# Aromatic rings, backbone edges and arginines on an oxidase surface

A surface that mixes nonpolar side chains, exposed backbone and charge asks a binder to do several kinds of chemistry at once. It must cover the nonpolar groups while giving polar groups partners to replace the water they lose. Such a site was the subject here, on a pyridoxamine 5'-phosphate oxidase family protein from a Chloroflexota bacterium. Every structure was modelled, and every verdict on binding is a prediction drawn from the modelled interface, not a measurement.

Target sequence: MNWASFASAAADLAQRGRALFERVGVLFIGTLRKDGSPRVSGCEFFFFEDDLYLGMMWQSRKALDLLCDPRCYLQSAVTDRNVTGGEFKLRGRAIEVSDTNKIERYCRALKQATGWAPEGPFHLFAIDIDGAAFIEYRQTGDQLLIEWRPGAPPEERLRKWTGSGLVD

Starting binder, 65 residues: SPALRFILMNLGDDDDGNTPEQIESLFWQAGILLQEAIDKGDKELTQRILEVLEEIVEKARKLAQ

Co-folded model of the target and the binder:
Amino acid sequence: MNWASFASAAADLAQRGRALFERVGVLFIGTLRKDGSPRVSGCEFFFFEDDLYLGMMWQSRKALDLLCDPRCYLQSAVTDRNVTGGEFKLRGRAIEVSDTNKIERYCRALKQATGWAPEGPFHLFAIDIDGAAFIEYRQTGDQLLIEWRPGAPPEERLRKWTGSGLVD
Amino acid sequence: SPALRFILMNLGDDDDGNTPEQIESLFWQAGILLQEAIDKGDKELTQRILEVLEEIVEKARKLAQ
Repeated sequence: MNWASFASAAADLAQRGRALFERVGVLFIGTLRKDGSPRVSGCEFFFFEDDLYLGMMWQSRKALDLLCDPRCYLQSAVTDRNVTGGEFKLRGRAIEVSDTNKIERYCRALKQATGWAPEGPFHLFAIDIDGAAFIEYRQTGDQLLIEWRPGAPPEERLRKWTGSGLVD
Repeated sequence: SPALRFILMNLGDDDDGNTPEQIESLFWQAGILLQEAIDKGDKELTQRILEVLEEIVEKARKLAQ
């Protein structure tokens, strides 16, 4: 499903996740090489209309991976040992956008928001989401885990630290 | 600079190396940004883009070997 549908199904999870992506302004994307081995890359993103978009340089390695196998995994940046603010994970498929009218609308919106948009050829992907998670690491050692899959409500679990392990 | 970040996010080395098409894409984007920087009289950005172009040339030279 697109980001707007995900946000409607899991509003708190989507709000937490978007905040973590926007905190750094770059996310990490996991893609698959032709041999099935993983690649991890820094990647810019843009929320526009109903979708989370990834714009990639023409013929970049991460873009070529996605054109071969669209499966991907998005991770918010971890910036310190305590994982301050938590971490967000988004599983899905990166669907290539080829509609020139949509690409033009995307570029106008991106330029309006950031002062710049790619000129000439580039790859544009919209994320088709099939899973999400958020993890918060509390100073007590407790964990808040929020997990979601399409067709079910988000599940929250507060795992409490006992001094020797986590319990539900 | 969002334009420079876009180029830099794709300039880094990968253990697979670069293809001719990737090198062409890097030159294309850097050339557009260079022209924009010169037109605006942004001397600092112009110098940074010239440094990026030197890196792209080195990557292109490796393909020629």

The minibinder presented two helices and the loop between them. On its first helix, F6 lay against target M56, M57, W116 and P118, while R5 paired with target E44. In its loop, D14, D15 and D16 formed salt bridges with target R33, and D14 and D16 also reached R39. Its second helix ran along two target loops, around Q59 and E119. Each round was compared with the baseline, the best design up to that point.

## The surface around target W116

Round 1 changed P to N at position 2 and F to R at position 6, and the variant was predicted to bind worse. Binder P2 had rested on target T114 and W116, and F6 on the nonpolar patch beside them. The variant could not be placed reliably. Putting polar and charged groups on that surface was plausibly costly, though the two effects could not be separated.

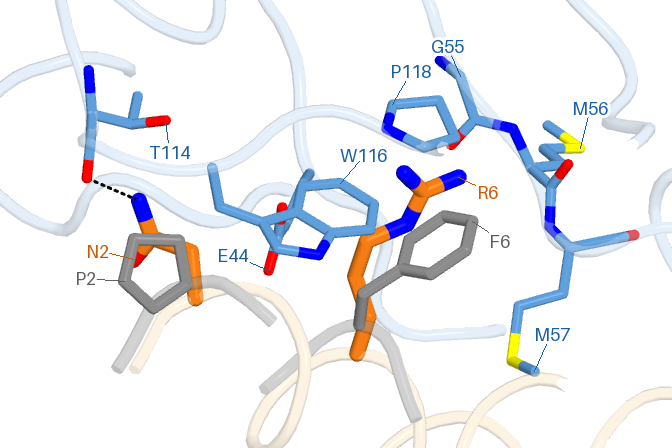
F to R at position 6 and P to N at position 2 near target M57, T114 and W116, with old side chains gray, new ones orange and target residues blue. Dashes in these pictures mark polar contacts in a single prediction; the description keeps to bonds found in a majority of the models.

In round 2, Q to Y at position 29 was predicted to strengthen binding. On the second helix, the glutamine had touched target M57 and hydrogen-bonded to the backbone of E119. The tyrosine lay against W116, P118 and G120 and bonded to the backbone of G120 and P121. A broad ring with a polar tip probably suited a loop offering both nonpolar surface and exposed peptide groups. Elsewhere, binder T19 engaged target Q59 and R61, while binder Q22 and S25 lost backbone bonds to Q59 and W58, respectively. Y29 entered the baseline.

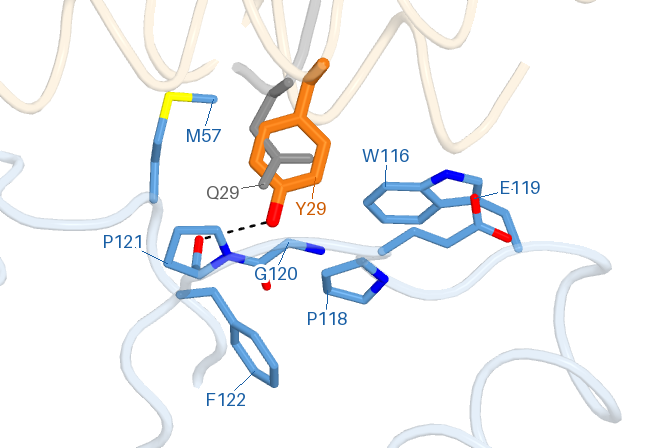
Q to Y at position 29, beside target W116 and P118 through P121.

Round 3 combined A to E at position 3 with T to S at position 19, a pairing expected to hurt binding. Binder residue 3 still touched target W116. In the loop, serine kept the hydrogen bond to the target Q59 backbone but lost threonine's contact with R61, perhaps for want of a methyl group. Binder Y29 also left target W116, and binder W28 lost its bond to the E119 backbone. Either edit could have been responsible.

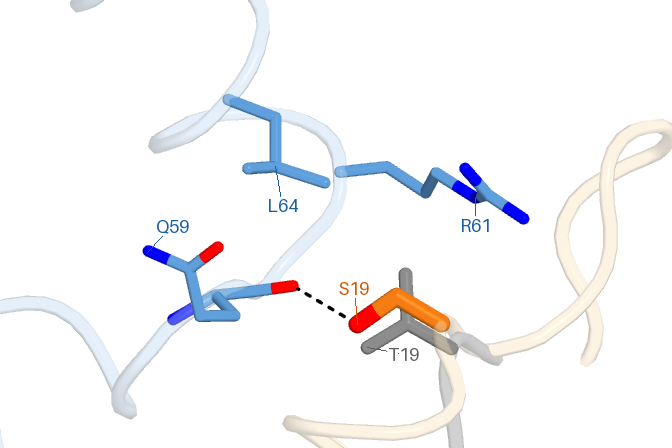
T to S at position 19, near target Q59, R61 and L64.

With T to V at position 19 and Y to H at position 29, round 4 was predicted to bind far more weakly. No dependable pose emerged. Valine lacks the hydroxyl that binder T19 could offer the target Q59 backbone, and histidine has less reach than the tyrosine that had spanned target W116 to P121. Both were reasonable suspects.

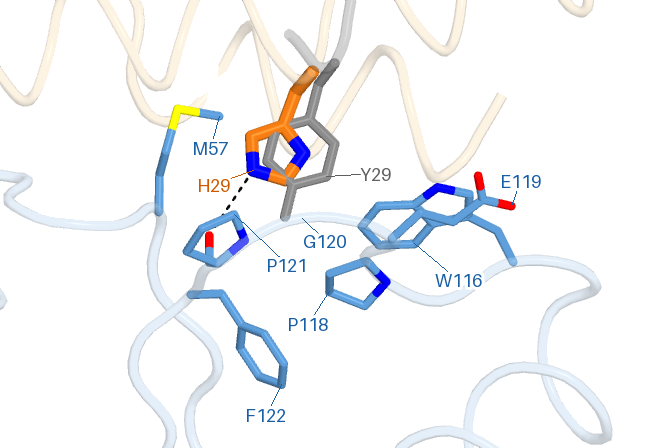
Y to H at position 29, beside target W116, P118, G120 and P121.

## The target loop from M57 to R61 and its neighbours

Round 5 made F to L at position 6 and Q to S at position 22, which together were predicted to diminish binding greatly. Binder F6 had been covering target M56, M57 and W116, and Q22 touching M57 and S60. Both replacements were smaller and may have left gaps, but the model was too uncertain to show their contacts.

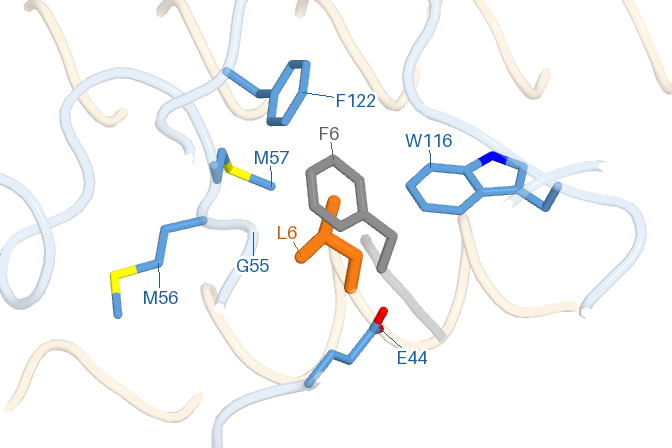
F to L at position 6, near target M56, M57 and W116.

The round 6 variant, carrying D to W at position 16 and Q to M at position 22, was predicted to bind much worse. Binder D16 had bridged to target R33 and R39 and contacted R61, including through a backbone hydrogen bond. A bulky, neutral tryptophan cannot form salt bridges, and methionine removed the polar amide near target S60. Without a trustworthy pose, these remained inferences.

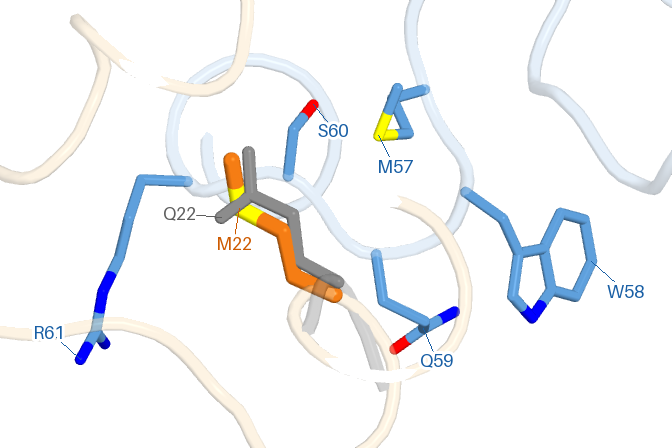
Q to M at position 22, along target M57 through R61.

In round 7, D to L at position 14 and Y to R at position 29 were expected to hurt binding severely. The first took away a carboxylate that had paired with target R33 and R39. The second exchanged the ring on target W116 and P118 for a flexible, charged chain. The binder's position became uncertain, and either loss might have accounted for it.

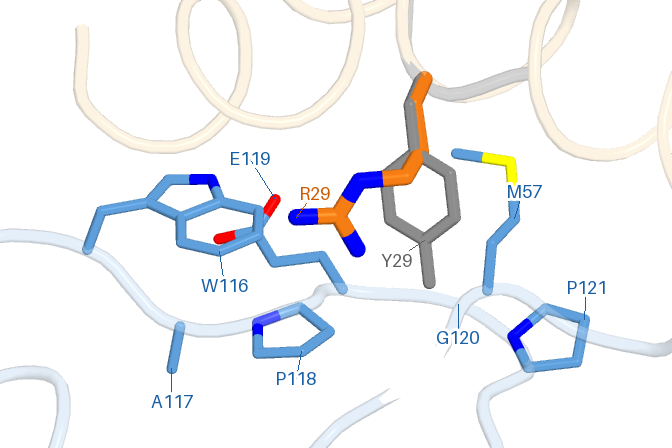
Y to R at position 29 near target W116 through P121, with the variant laid onto the earlier design's pose.

Round 8 introduced N to A at position 10 and Q to T at position 22, and the design was predicted to bind more tightly. On the first helix, alanine preserved asparagine's contact with target M57. On the second, threonine traded glutamine's contacts with M57 and S60 for hydrogen bonds to the backbone of W58, Q59 and S60. A compact hydroxyl side chain seemed to suit that loop, although serine had brought no gain when paired with L6 in round 5. Binder F6 also regained target P118, while W28 lost its bond to target E119. Both edits were kept, their separate contributions unknown.

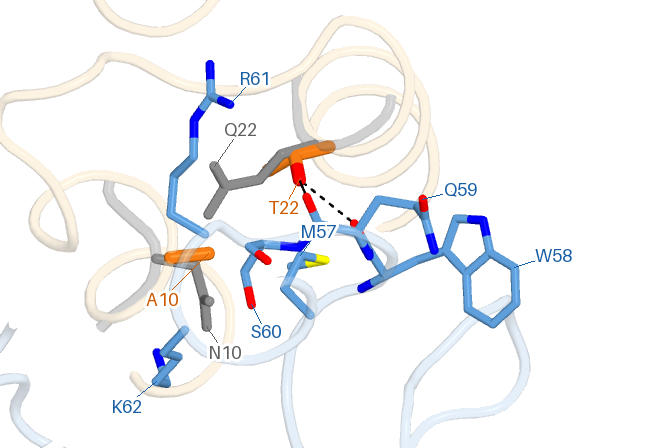
Q to T at position 22 and N to A at position 10, beside target M57 through K62.

Round 9 changed M to E at position 9, A to I at position 10, T to Y at position 19 and T to Y at position 22. The set was predicted to weaken binding greatly, and it gave no credible placement. Binder M9 had touched target G42, C43 and E44, where a glutamate risked repulsion from E44. Isoleucine added bulk against target M57, and the tyrosines may have been too long to reproduce the threonines' bonds to the target backbone around Q59.

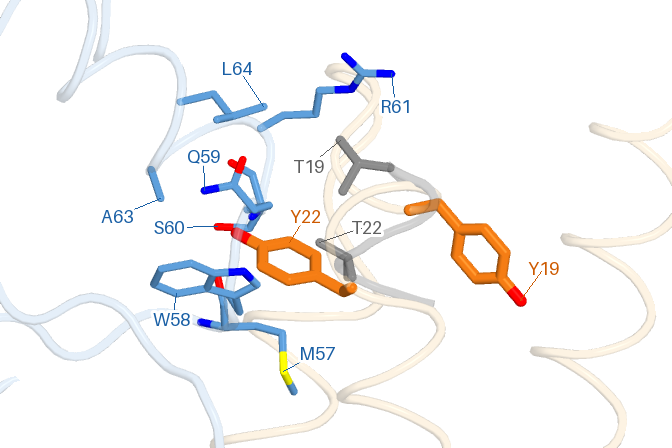
T to Y at positions 22 and 19 near target M57 through L64, with the variant laid onto the earlier design's pose.

For round 10, T to R at position 19 and E to L at position 21 gave a design predicted to bind far worse. Both original binder residues had contacted target Q59, and T19 had also leaned on R61. An arginine there might have been repelled by R61, while leucine offered Q59 no polar partner. The pose was too doubtful to test either idea.

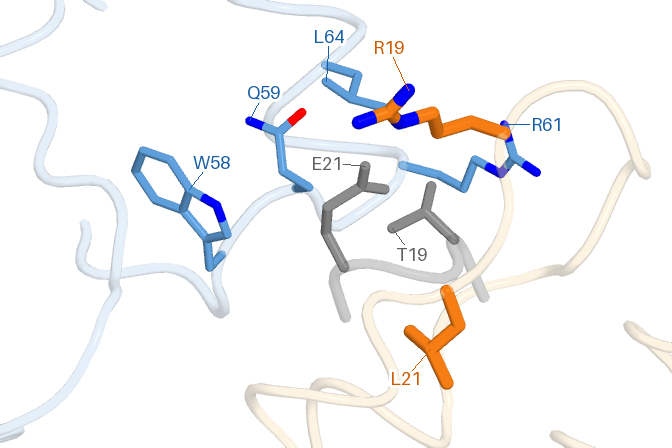
T to R at position 19 and E to L at position 21 near target Q59 and R61, with the variant laid onto the earlier design's pose.

## The face of the first helix and its surroundings

Round 11 paired F to M at position 6 with S to T at position 25 and was predicted to bind much more weakly. Methionine held on to target M57 and W116 but lost M56 and P118, whereas binder residue 25 touched M57 as before. Binder P2 also lost target T114, and binder M9 lost G42 and C43. New polar links, from binder D15 to target R39 and from Y29 to the target E119 backbone, apparently did not compensate. The pattern suggested that the phenyl ring helped seat the first helix, though its replacement was not tested alone.

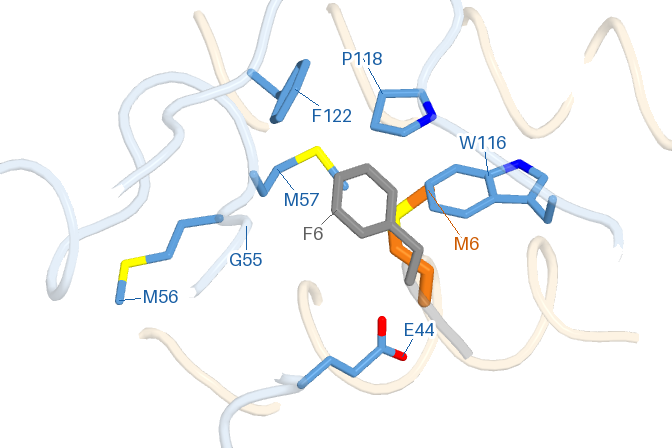
F to M at position 6, among target M56, M57, W116 and P118.

Round 12 brought F to L at position 6, E to L at position 21, S to E at position 25 and L to R at position 26. Together they were predicted to diminish binding sharply, and the complex could not be modelled with confidence. Binder S25 and L26 had both lain against target M57, so the variant put charges beside that nonpolar side chain. It also gave up the ring at position 6 and the glutamate next to target Q59.

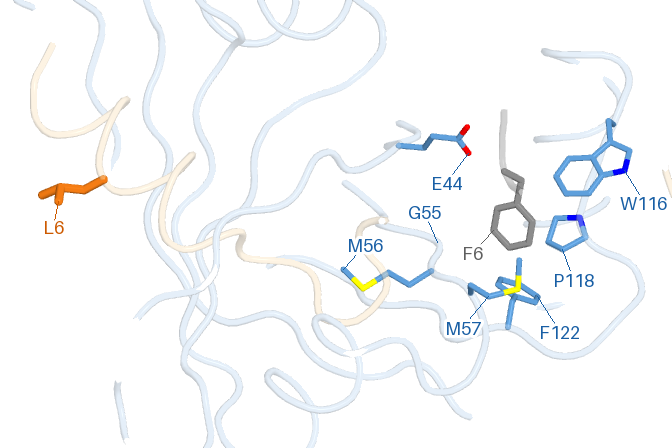
F to L at position 6 near target M56, M57, W116 and P118, with the variant laid onto the earlier design's pose.

In round 13, M to I at position 9 and D to E at position 15 were predicted to boost binding. Isoleucine kept only target E44 of the G42, C43 and E44 stretch that methionine had touched. Glutamate maintained the salt bridge to target R33. These contacts did not explain the gain. Both edits passed into the baseline.

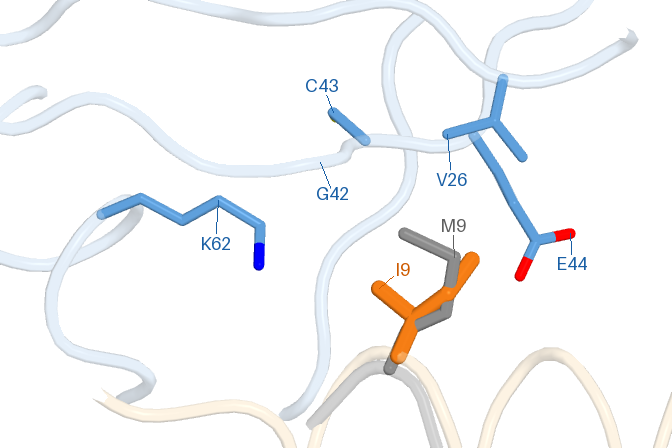
M to I at position 9, near target G42, C43 and E44.

Round 14 changed P to D at position 2 and E to T at position 21, and binding was predicted to be far weaker. Aspartate put a charge where binder P2 had met target T114 and W116, and threonine shortened the side chain that had reached target Q59. With no reliable pose, neither could be singled out.

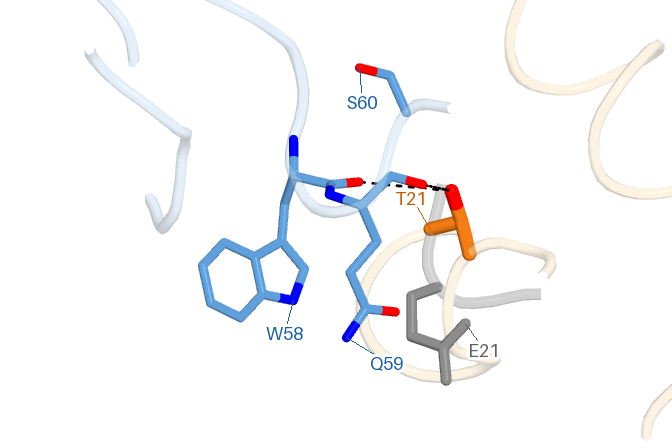
E to T at position 21, beside target W58, Q59 and S60.

## The rim from target W116 to P121

Round 15 made A to H at position 3, S to A at position 25, W to F at position 28 and I to Q at position 32. The combination was expected to help binding. Histidine kept the contact with target W116 and added a hydrogen bond to it. Alanine only grazed target M57, W58 and P121, where serine had rested on M57. The ring at position 28 shifted from target E119 and G120 to G120 and P121, and glutamine bonded to the E119 backbone where isoleucine had made no lasting contact. Binder Y29 gained packing against target P121, while F6 lost a backbone bond to target E44. Closer coverage of the proline and new polar partners may have contributed, and all four edits were retained.

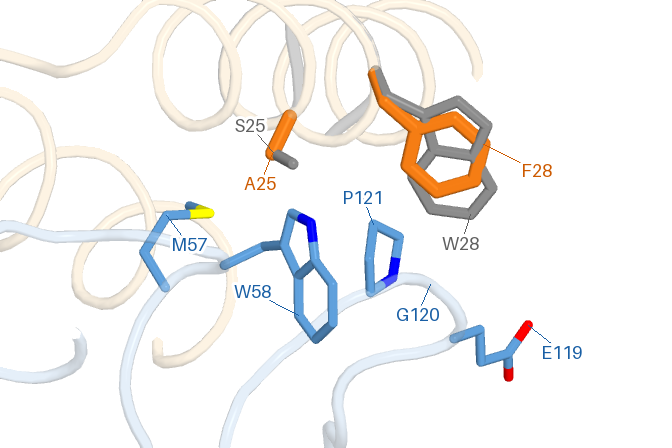
W to F at position 28 and S to A at position 25, near target M57, W58, G120 and P121.

In round 16, E to K at position 36 was predicted to leave binding essentially unchanged. The glutamate, on the second helix, had made no persistent contact, and the lysine merely brushed target W116. The position was probably too peripheral for its charge to matter, and E36 stayed.

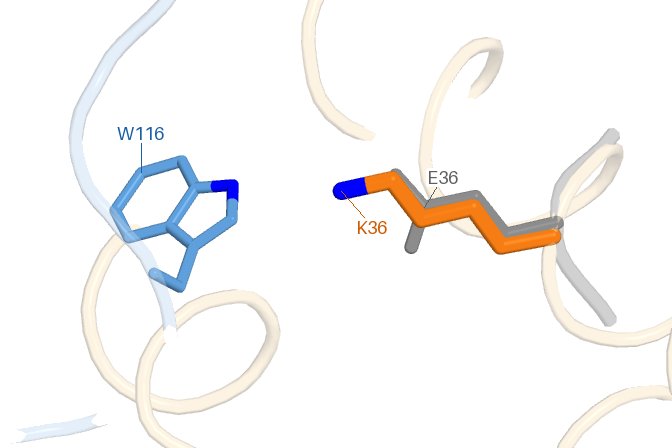
E to K at position 36, near target W116.

## The interface as a whole

The best design was that of round 15, which accumulated the edits of rounds 2, 8, 13 and 15. It was predicted to bind far better than the starting binder, with a confidently modelled interface.

Final binder: SPHLRFILIALGDDEDGNTPETIEALFFYAGQLLQEAIDKGDKELTQRILEVLEEIVEKARKLAQ

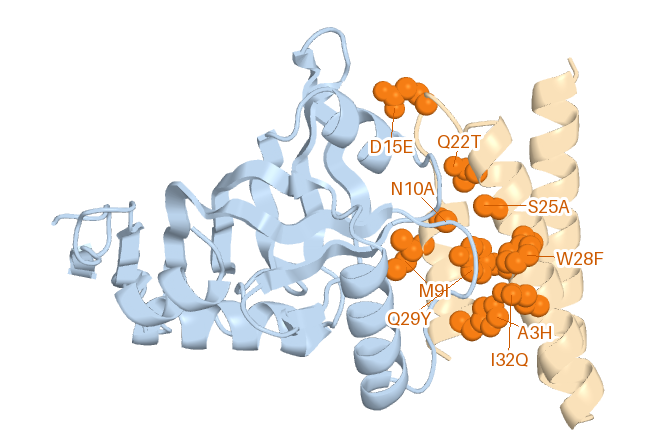
The whole final complex, with the target pale blue, the binder pale orange and side chains that differ from the start shown as orange spheres.

The predictions favored aromatic rings at the centre of the interface: binder F6 on target M56, M57, W116 and P118, and binder Y29 along the loop from W116 to P121. Only the tyrosine's benefit was isolated by a single edit, so the remaining preferences rested on combinations.

Beside the target backbone from W58 to S60, the favored designs had compact threonines at binder positions 19 and 22, with E21 against target Q59. They kept acids at positions 14 to 16 facing target R33 and R39, and R5 opposite target E44. Binder P2, I9, A10 and L26 supplied nonpolar packing, while H3, F28 and Q32 lined the target's rim from W116 to P121.

The predictions disfavored variants that replaced binder F6 or Y29, removed the acid at position 14 or 16, or put long side chains at positions 19 and 22. They also weighed against those that brought new charges to the nonpolar surface around target M57 and W116.